Interviewer: The target is the DNA sulfur modification protein DndE from Aquificae: MKFNRIILDKKISQKLFILKGRTGLTPNILCRFGLILSLKDPTVPDPKWYKQDGQELMRHVLLGDLDTILICLFKQRAYRDGVNLKDEKLLLELFRAHINRGAELLYNRIKNLSSIKELIDL

The starting binder is a nanobody, numbered sequentially along its chain: QVQLVESGGGLVQAGGSLRLSCVVSGSTFNVYAVGWYRQAPGKQRELVAAIFSDGDTIYVDSVKGRFTISKDNAKKTVYLQMNSLKPEDTADYFCNLEPLTGDYGDVWGQGTQVTVSS

The two are predicted to dock like this:
């Protein structure tokens, strides 16, 4: 799968800025965790949900040393979803959708967990 | 290499105002966003406000209507105008930037202390 960069949806970039403050993790690292959450979600994200008007992440920044394993995990999910793995355009669109959806899932999970923990600790 | 220098903190009475400055220096001012963050002792660092390359801004709810983020591209400076200050605004304030492209340096300055007395 060939690409040099991913451009996030602006609303997703804003959520990642909030998460950076809460977690101390940078957007590229947060996107890696988010990708795993999105690949485990049984639903397939729609690429049309997300614009490309946010932060740009170069591939080597986004994936780092995990490039091979993360791409393999994504392609395995795409295969299970019935995607033609020779369709490079569709693969990239779905990969971008999983990155955006994953960051959104991570944002919602961390927000909810923090609220639950506060209630339990009181 | 990009460097950030925060200034403008100090001691102020509740209801008062302060203006923080973040001067960005280095070879290239090529940023997607600049954010102001704050951290009180024993608390998580939290985003306060951010300004994006297209001029859009975001604020957390606790400061909305009281704080204003702005920038001066000619001076490579980002400002945080803090009005109607409350004791709960007491914290170290840090600026941080997100690069426009993927050369990712996570550089923080030493911050500037804001103390709001009741």
């Amino acid at each position: 799968m060939k690409f040099n960069r991913i451009i996030l949806d602006k609303k997703i970039s804003q959520k990642l800025f909030i998460l950076k403050g809460r977690t101390g993790l940078t957007p590229n690292i947060l996107c890696r965790f988010g990708l795993i959450l999105s690949l485990k979600d049984p639903t397939v994200p729609d690429p049309k949900w997300y614009k490309q008007d946010g932060q740009e992440l170069m591939r080597h920044v986004l994936l780092g040393d995990l490039d091979t394993i993360l791409i393999c995990l994504f392609k395995q999910r795409a295969y299970r979803d019935g995607v033609n793995l020779k369709d490079e355009k569709l693969l990239l669109e779905l990969f971008r959708a999983h990155i955006n959806r994953g960051a959104e899932l991570l944002y919602n999970r961390i927000k909810n967990l923090s609220s639950i923990k506060e209630l339990i600790d009181l | 290499q990009v460097q950030l220098v925060e200034s403008g903190g100090g001691l102020v009475q509740a209801g008062g105002s302060l203006r923080l400055s973040c001067v960005v220096s280095g070879s290239t001012f090529n940023v997607y966003a600049v954010g102001w963050y704050r951290q009180a002792p024993g608390k998580q660092r939290e985003l306060v406000a951010a300004i994006f390359s297209d001029g859009d801004t975001i604020y957390v709810d606790s400061v909305k209507g009281r704080f204003t983020i702005s920038k001066d591209n000619a001076k490579k400076t980002v400002y945080l105008q803090m009005n109607s200050l409350k004791p709960e605004d007491t914290a170290d304030y840090f600026c941080n930037l997100e690069p426009l492209t993927g050369d990712y340096g996570d550089v923080w300055g030493q911050g500037t202390q804001v103390t709001v007395s009741s």

Designer: All structures and binding effects here are computed predictions, not measurements.

Interviewer: True or false: changing the binder's Ile58 to Gln boosts affinity.

Designer: False; predicted affinity stays level. In CDR2, Ile58 has no steady contact, while Gln reaches the target's Gln14, and binder Tyr37 gains a hydrogen bond to the backbone of target Phe17. These bring no clear benefit, so the starting design remains the parent sequence, the best so far.

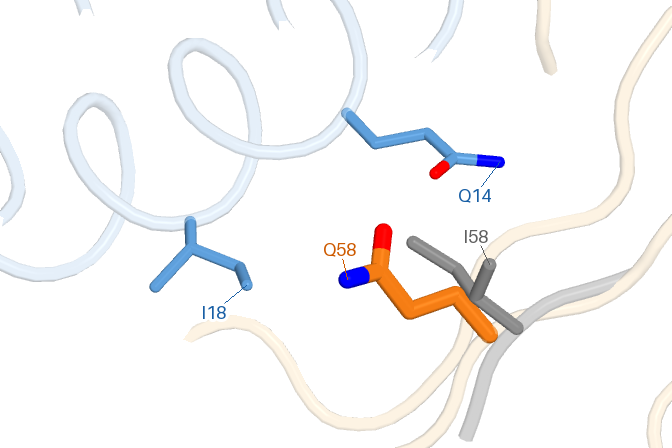
Ile58 to Gln near target Gln14 and Ile18, with the old side chain gray, the new one orange and target residues blue. The close-ups each come from a single predicted structure, whose polar contacts are dashed; a bond that most other predictions lack is treated as absent in the text.

Interviewer: Is Glu98 to Thr with Tyr104 to Leu a gain or a loss?

Designer: A predicted gain, and both CDR3 edits carry forward. Glu98 forms a salt bridge with target Lys20 and contacts target Phe17, Pro27 and Gln55; Thr has only a hydrogen bond to that lysine. Leu104 gives up the tyrosine's contacts with target Thr26, Pro27 and Val61. Binder Ile58 now meets target Phe17, but the contacts don't readily explain the gain, and neither edit can be credited alone.

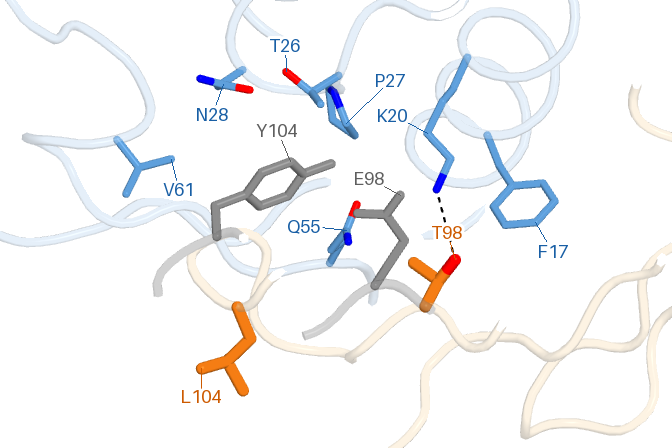
Glu98 to Thr and Tyr104 to Leu, with target residues including Phe17, Lys20, Pro27 and Gln55.

Interviewer: Should Ala33 to Leu with Ile58 to Ser keep, gain or lose binding?

Designer: It is likely to lose a great deal, and the mutant cannot be placed reliably. Ala33, in CDR1, and Ile58 both lie against target Phe17, with Ile58 also touching target Ile18. Leucine may crowd this patch, or serine may leave it uncovered.

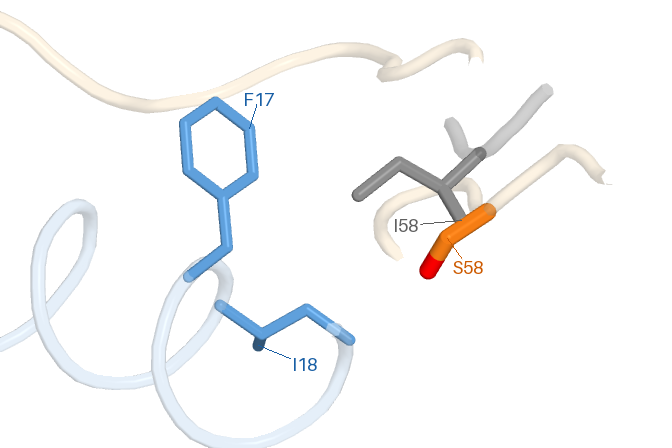
Ile58 to Ser, with target Phe17 and Ile18.

Interviewer: Would Asp106 to Phe make the binder better?

Designer: Probably not; it looks far worse, with no dependable bound structure. Asp106, in CDR3, forms a salt bridge with target Lys20, which an uncharged ring presumably cannot replace.

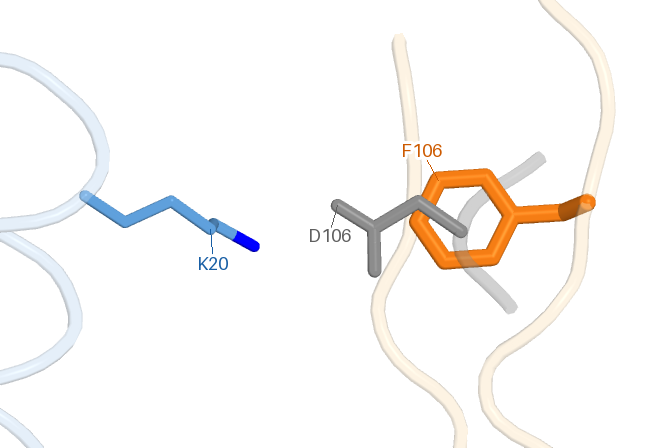
Asp106 to Phe, overlaid on the parent's pose, with target Lys20.

Interviewer: Evaluate Tyr32 to Ser against the parent sequence.

Designer: It probably matches the parent sequence, which stays. In CDR1, Tyr32 touches target Ser13 and hydrogen-bonds to the backbone of target Gln14; serine does neither. The binder shifts, losing CDR2 contacts with target Lys10 and Gln14, while its framework gains contacts with target Phe17, Ile18 and Gly21, perhaps compensating.

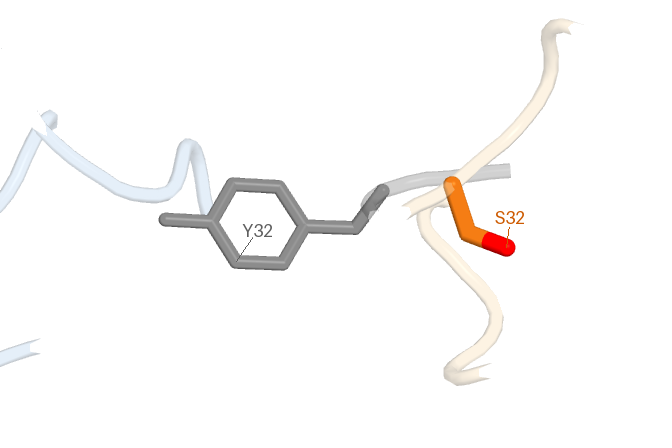
Tyr32 to Ser, with the old binder overlaid on the new pose.

Interviewer: Does the mutant with Tyr32 to Arg and Gly102 to Ser bind less well?

Designer: Yes, far less well in the prediction, and its placement is uncertain. Tyr32's contacts are at stake again, as is a backbone hydrogen bond between CDR3's Gly102 and target Glu56. Arginine might be repelled by nearby target Lys10, or serine might distort a loop that needs glycine's flexibility.

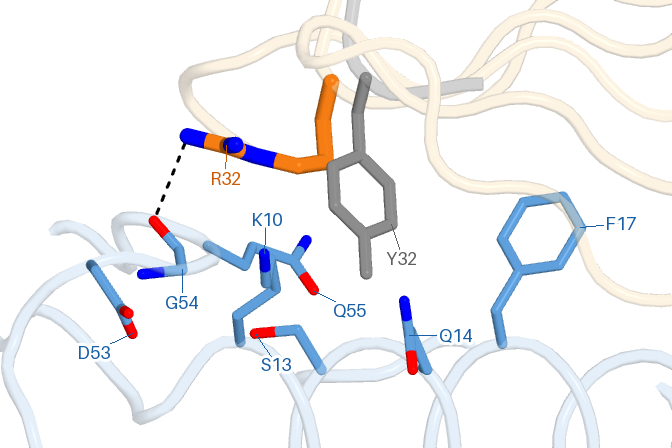
Tyr32 to Arg, with target residues including Lys10, Ser13, Gln14 and Phe17.

Interviewer: True or false: Phe52 to Arg boosts affinity.

Designer: False; predicted affinity falls sharply, and no convincing complex emerges. Phe52, in CDR2, rests against Gln14 and Phe17 on a target helix. A flexible, charged side chain seems a poor substitute for that ring.

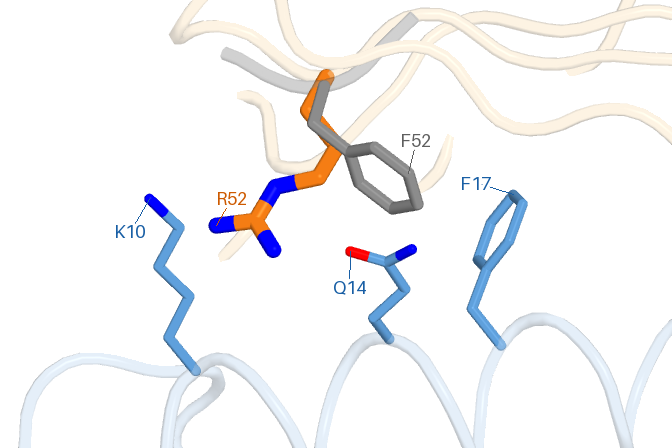
Phe52 to Arg, with target Lys10, Gln14 and Phe17.

Interviewer: Would Ile58 to Val be a gain or a loss?

Designer: Neither, as modelled, so isoleucine stays. Valine, one carbon smaller, keeps touching target Ile18 but no longer reaches target Phe17, suggesting that this particular contact is dispensable.

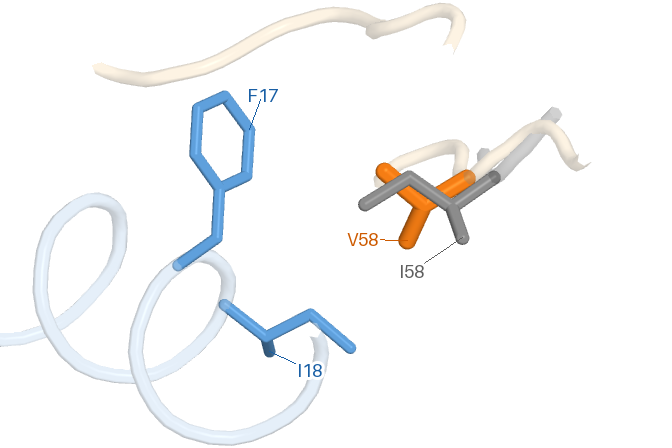
Ile58 to Val, with target Phe17 and Ile18.

Interviewer: Is Tyr32 to Leu expected to keep, gain or lose binding?

Designer: It is likely to gain, and it joins the parent sequence. Leucine gives up tyrosine's hydrogen bond but touches target Phe17 as well as Ser13, so a compact hydrophobic group may fit better here. Binder Leu100 also reaches target Gly54. In CDR2, Asp54 drops its salt bridge with target Lys10 and replaces Asp56 in hydrogen-bonding to target Gln14.

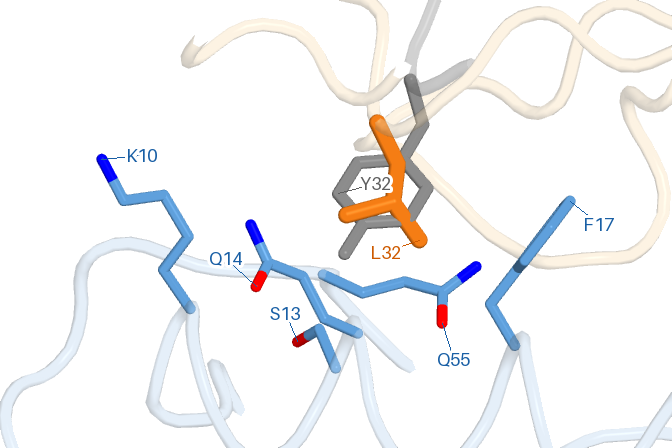
Tyr32 to Leu, with target Lys10, Ser13, Gln14, Phe17 and Gln55.

Interviewer: Would Phe52 to Asn make the binder better?

Designer: Probably not; it looks far worse, with no trustworthy placement. Asparagine is neutral yet fares like arginine, so the likely common cause is losing the ring against target Gln14 and Phe17.

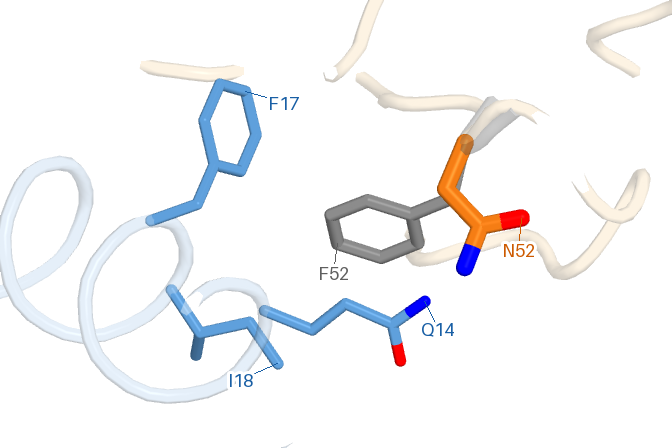
Phe52 to Asn, overlaid on the parent's pose, with target Gln14, Phe17 and Ile18.

Interviewer: How does Leu100 to Glu compare with the parent sequence?

Designer: It probably underperforms by a wide margin. This CDR3 position keeps its backbone hydrogen bond with target Glu56 but loses its fit against target Gly54 and Gln55. Binder Leu32 also loses its contacts. Backbone pairing with that target strand apparently isn't enough without a suitable side chain.

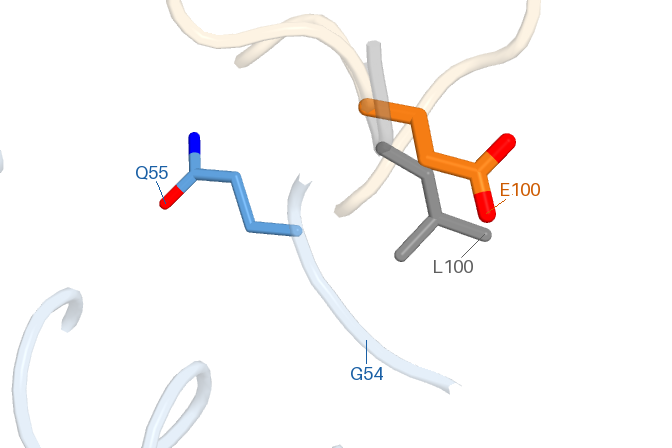
Leu100 to Glu, with target Gly54 and Gln55.

Interviewer: Does the mutant with Leu32 to Asp and Thr98 to Ala bind less well?

Designer: Yes, it is predicted to, and it sits differently. Position 32 leaves target Ser13 and Phe17 for target Gln55 and Glu56. Thr98 by now rests against target Phe17, which alanine only grazes. Reduced cover of that ring may be the cost, through either edit or both.

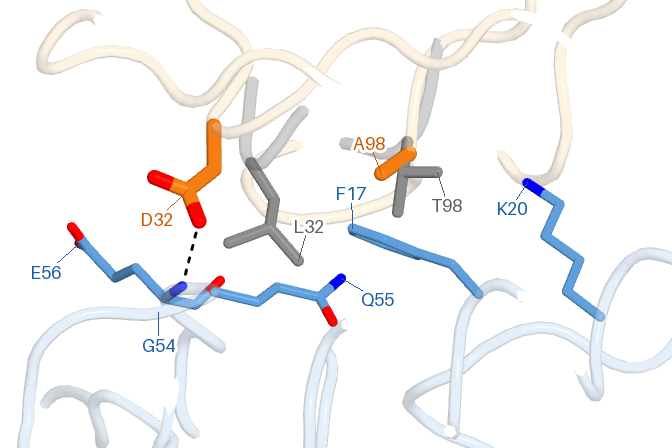
Leu32 to Asp and Thr98 to Ala, with the old binder overlaid on the new pose beside target Phe17, Lys20, Gly54, Gln55 and Glu56.

Interviewer: True or false: Leu104 to Phe boosts affinity.

Designer: False; computed affinity stays level, and leucine remains. Neither side chain makes lasting contact with the target here, which may be why the swap matters little.

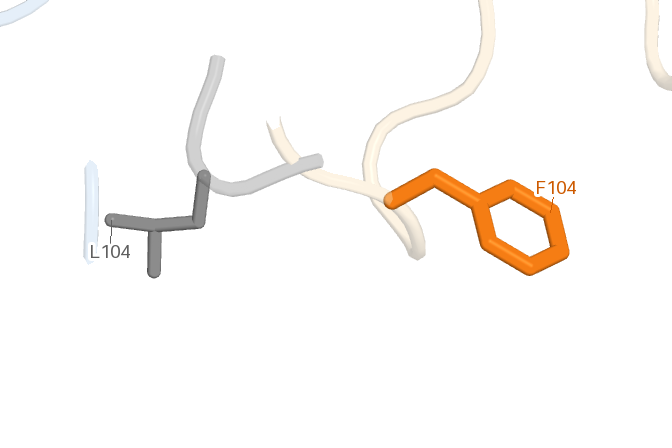
Leu104 to Phe, with the old binder overlaid on the new pose.

Interviewer: Is Thr101 to Phe with Asp106 to Gln a gain or a loss?

Designer: A large predicted loss. In CDR3, Phe101 lies against target Glu56, which threonine only brushes, while Gln106 reduces the salt bridge with target Lys20 to a hydrogen bond. Lost charge would fit the earlier Phe106 result, though Phe101 could contribute.

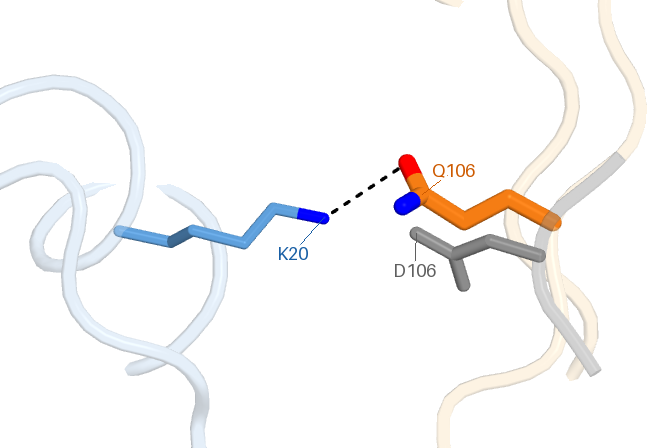
Asp106 to Gln, with target Lys20.

Interviewer: Should Pro99 to Leu keep, gain or lose binding?

Designer: It is likely to gain, and it carries forward. Both residues merely skim target Gln55, but the neighbouring CDR3 backbone at Leu100 and Thr101 now hydrogen-bonds to that glutamine, and binder Phe52 reaches target Ile18. Removing proline's rigid ring may let the loop settle better.

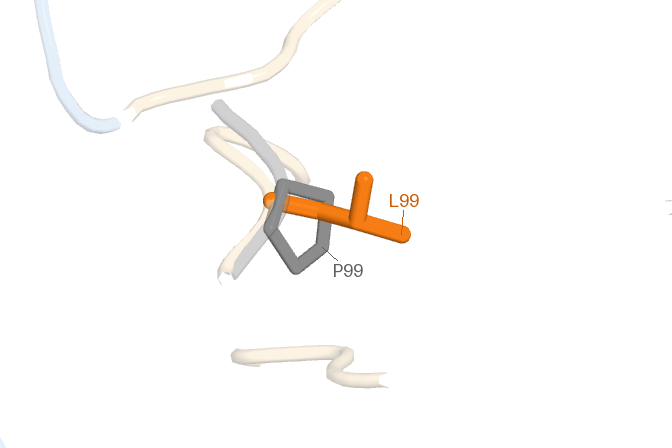
Pro99 to Leu in close-up.

Interviewer: Would Leu100 to Phe make the binder better?

Designer: Probably not; it looks far worse. Phenylalanine still touches target Gly54 and Gln55 and pairs with the backbone of target Glu56, but its own backbone no longer hydrogen-bonds to Gln55. Binder Leu104 also loses that glutamine, and binder Phe52 loses target Ile18. Taken with the glutamate result, this suggests that shape matters as well as hydrophobicity.

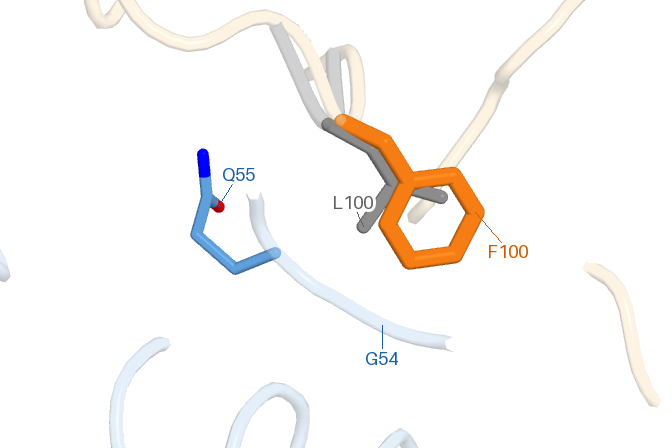
Leu100 to Phe, with target Gly54 and Gln55.

Interviewer: Evaluate Asp106 to Glu against the parent sequence.

Designer: It probably outperforms the parent sequence, and replaces it. The salt bridge with target Lys20 survives, and the longer side chain may give CDR3 room to adjust. Binder Asp103 now touches target Met58 and hydrogen-bonds to its backbone. Binder Leu99 takes over backbone bonding to target Gln55 from Leu100 and Thr101, while binder Leu32 slips off target Phe17.

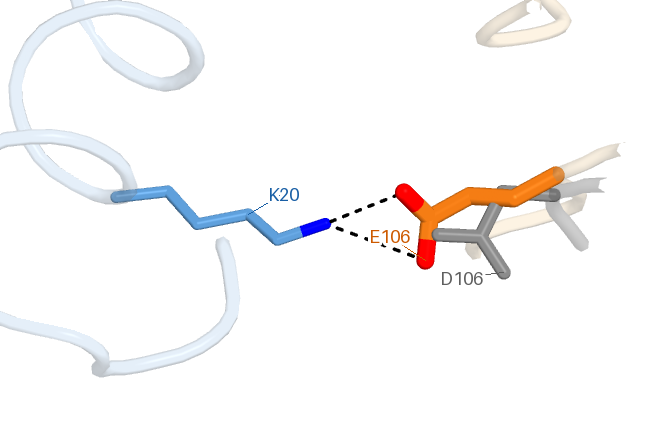
Asp106 to Glu, with target Lys20.

Interviewer: Does the Asp56 to Tyr mutant bind less well?

Designer: No, about as well in the prediction, so aspartate stays. This CDR2 position trades what is now a salt bridge with target Lys11 for glancing contact with target Gln14 and Ile18. That bridge appears expendable.

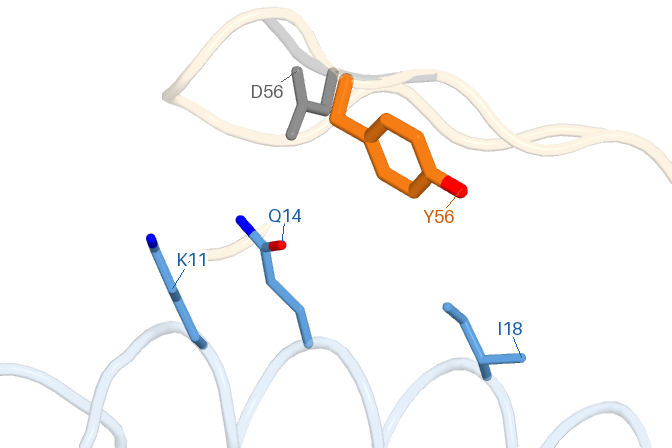
Asp56 to Tyr, with target Lys11, Gln14 and Ile18.

Interviewer: True or false: Leu32 to Lys with Asp103 to Glu boosts affinity.

Designer: False; predicted affinity drops steeply, leaving the binding position unresolved. Leu32 touches target Ser13, while Asp103 fits against target Met58 and Val61. Lysine may be unwelcome near target Lys10, or glutamate may be too long to keep the hydrogen bond to Met58's backbone. The pair doesn't distinguish these causes.

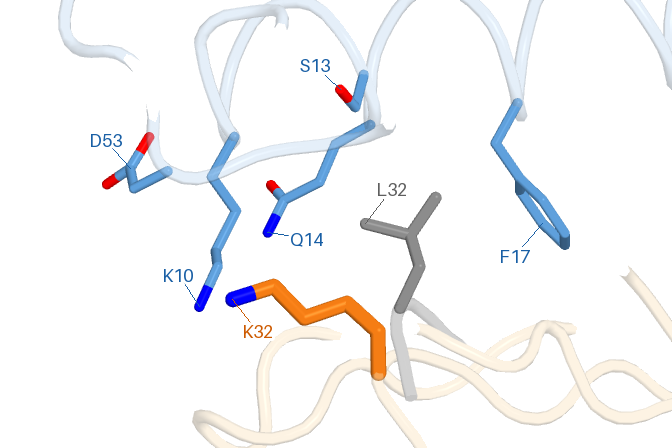
Leu32 to Lys, overlaid on the parent's pose, with target Lys10, Ser13, Gln14, Phe17 and Asp53.

Interviewer: Which design is best overall?

Designer: The one carrying Tyr32 to Leu, Glu98 to Thr, Pro99 to Leu, Tyr104 to Leu and Asp106 to Glu. It is predicted to bind far better than the start, with a confidently modelled interface. Its sequence is: QVQLVESGGGLVQAGGSLRLSCVVSGSTFNVLAVGWYRQAPGKQRELVAAIFSDGDTIYVDSVKGRFTISKDNAKKTVYLQMNSLKPEDTADYFCNLTLLTGDLGEVWGQGTQVTVSS

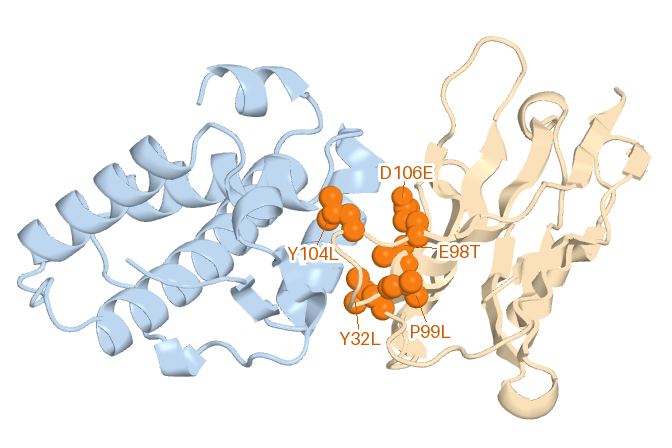
The final complex, with the target pale blue, the binder pale orange and side chains that differ from the start as orange spheres.

Interviewer: What does this target want from a binder?

Designer: The predictions favor largely hydrophobic cover for the target helix around Phe17 and Ile18, supplied by the binder's Phe52 ring together with Ala33, Leu47, Ala50, Ile58 and Thr98. Nearby, leucine does best of the residues tried at binder position 32.

In CDR3, they favor an acid at 106 facing target Lys20, preferably glutamate. They also favor leucine over proline at 99, and leucine at 100, whose backbone pairs with the target strand at Glu56. Binder Asp103 extends the interface to target Met58 and Val61, and binder Leu104 ends up against target Pro27, Asn28 and Leu57.

Binder positions 56, 58 and 104 tolerate some change. The predictions argue against polar replacements for Phe52, glutamate or phenylalanine at 100, and removing the charge at 106. Charged residues at 32 also look risky, although they appear only alongside other edits.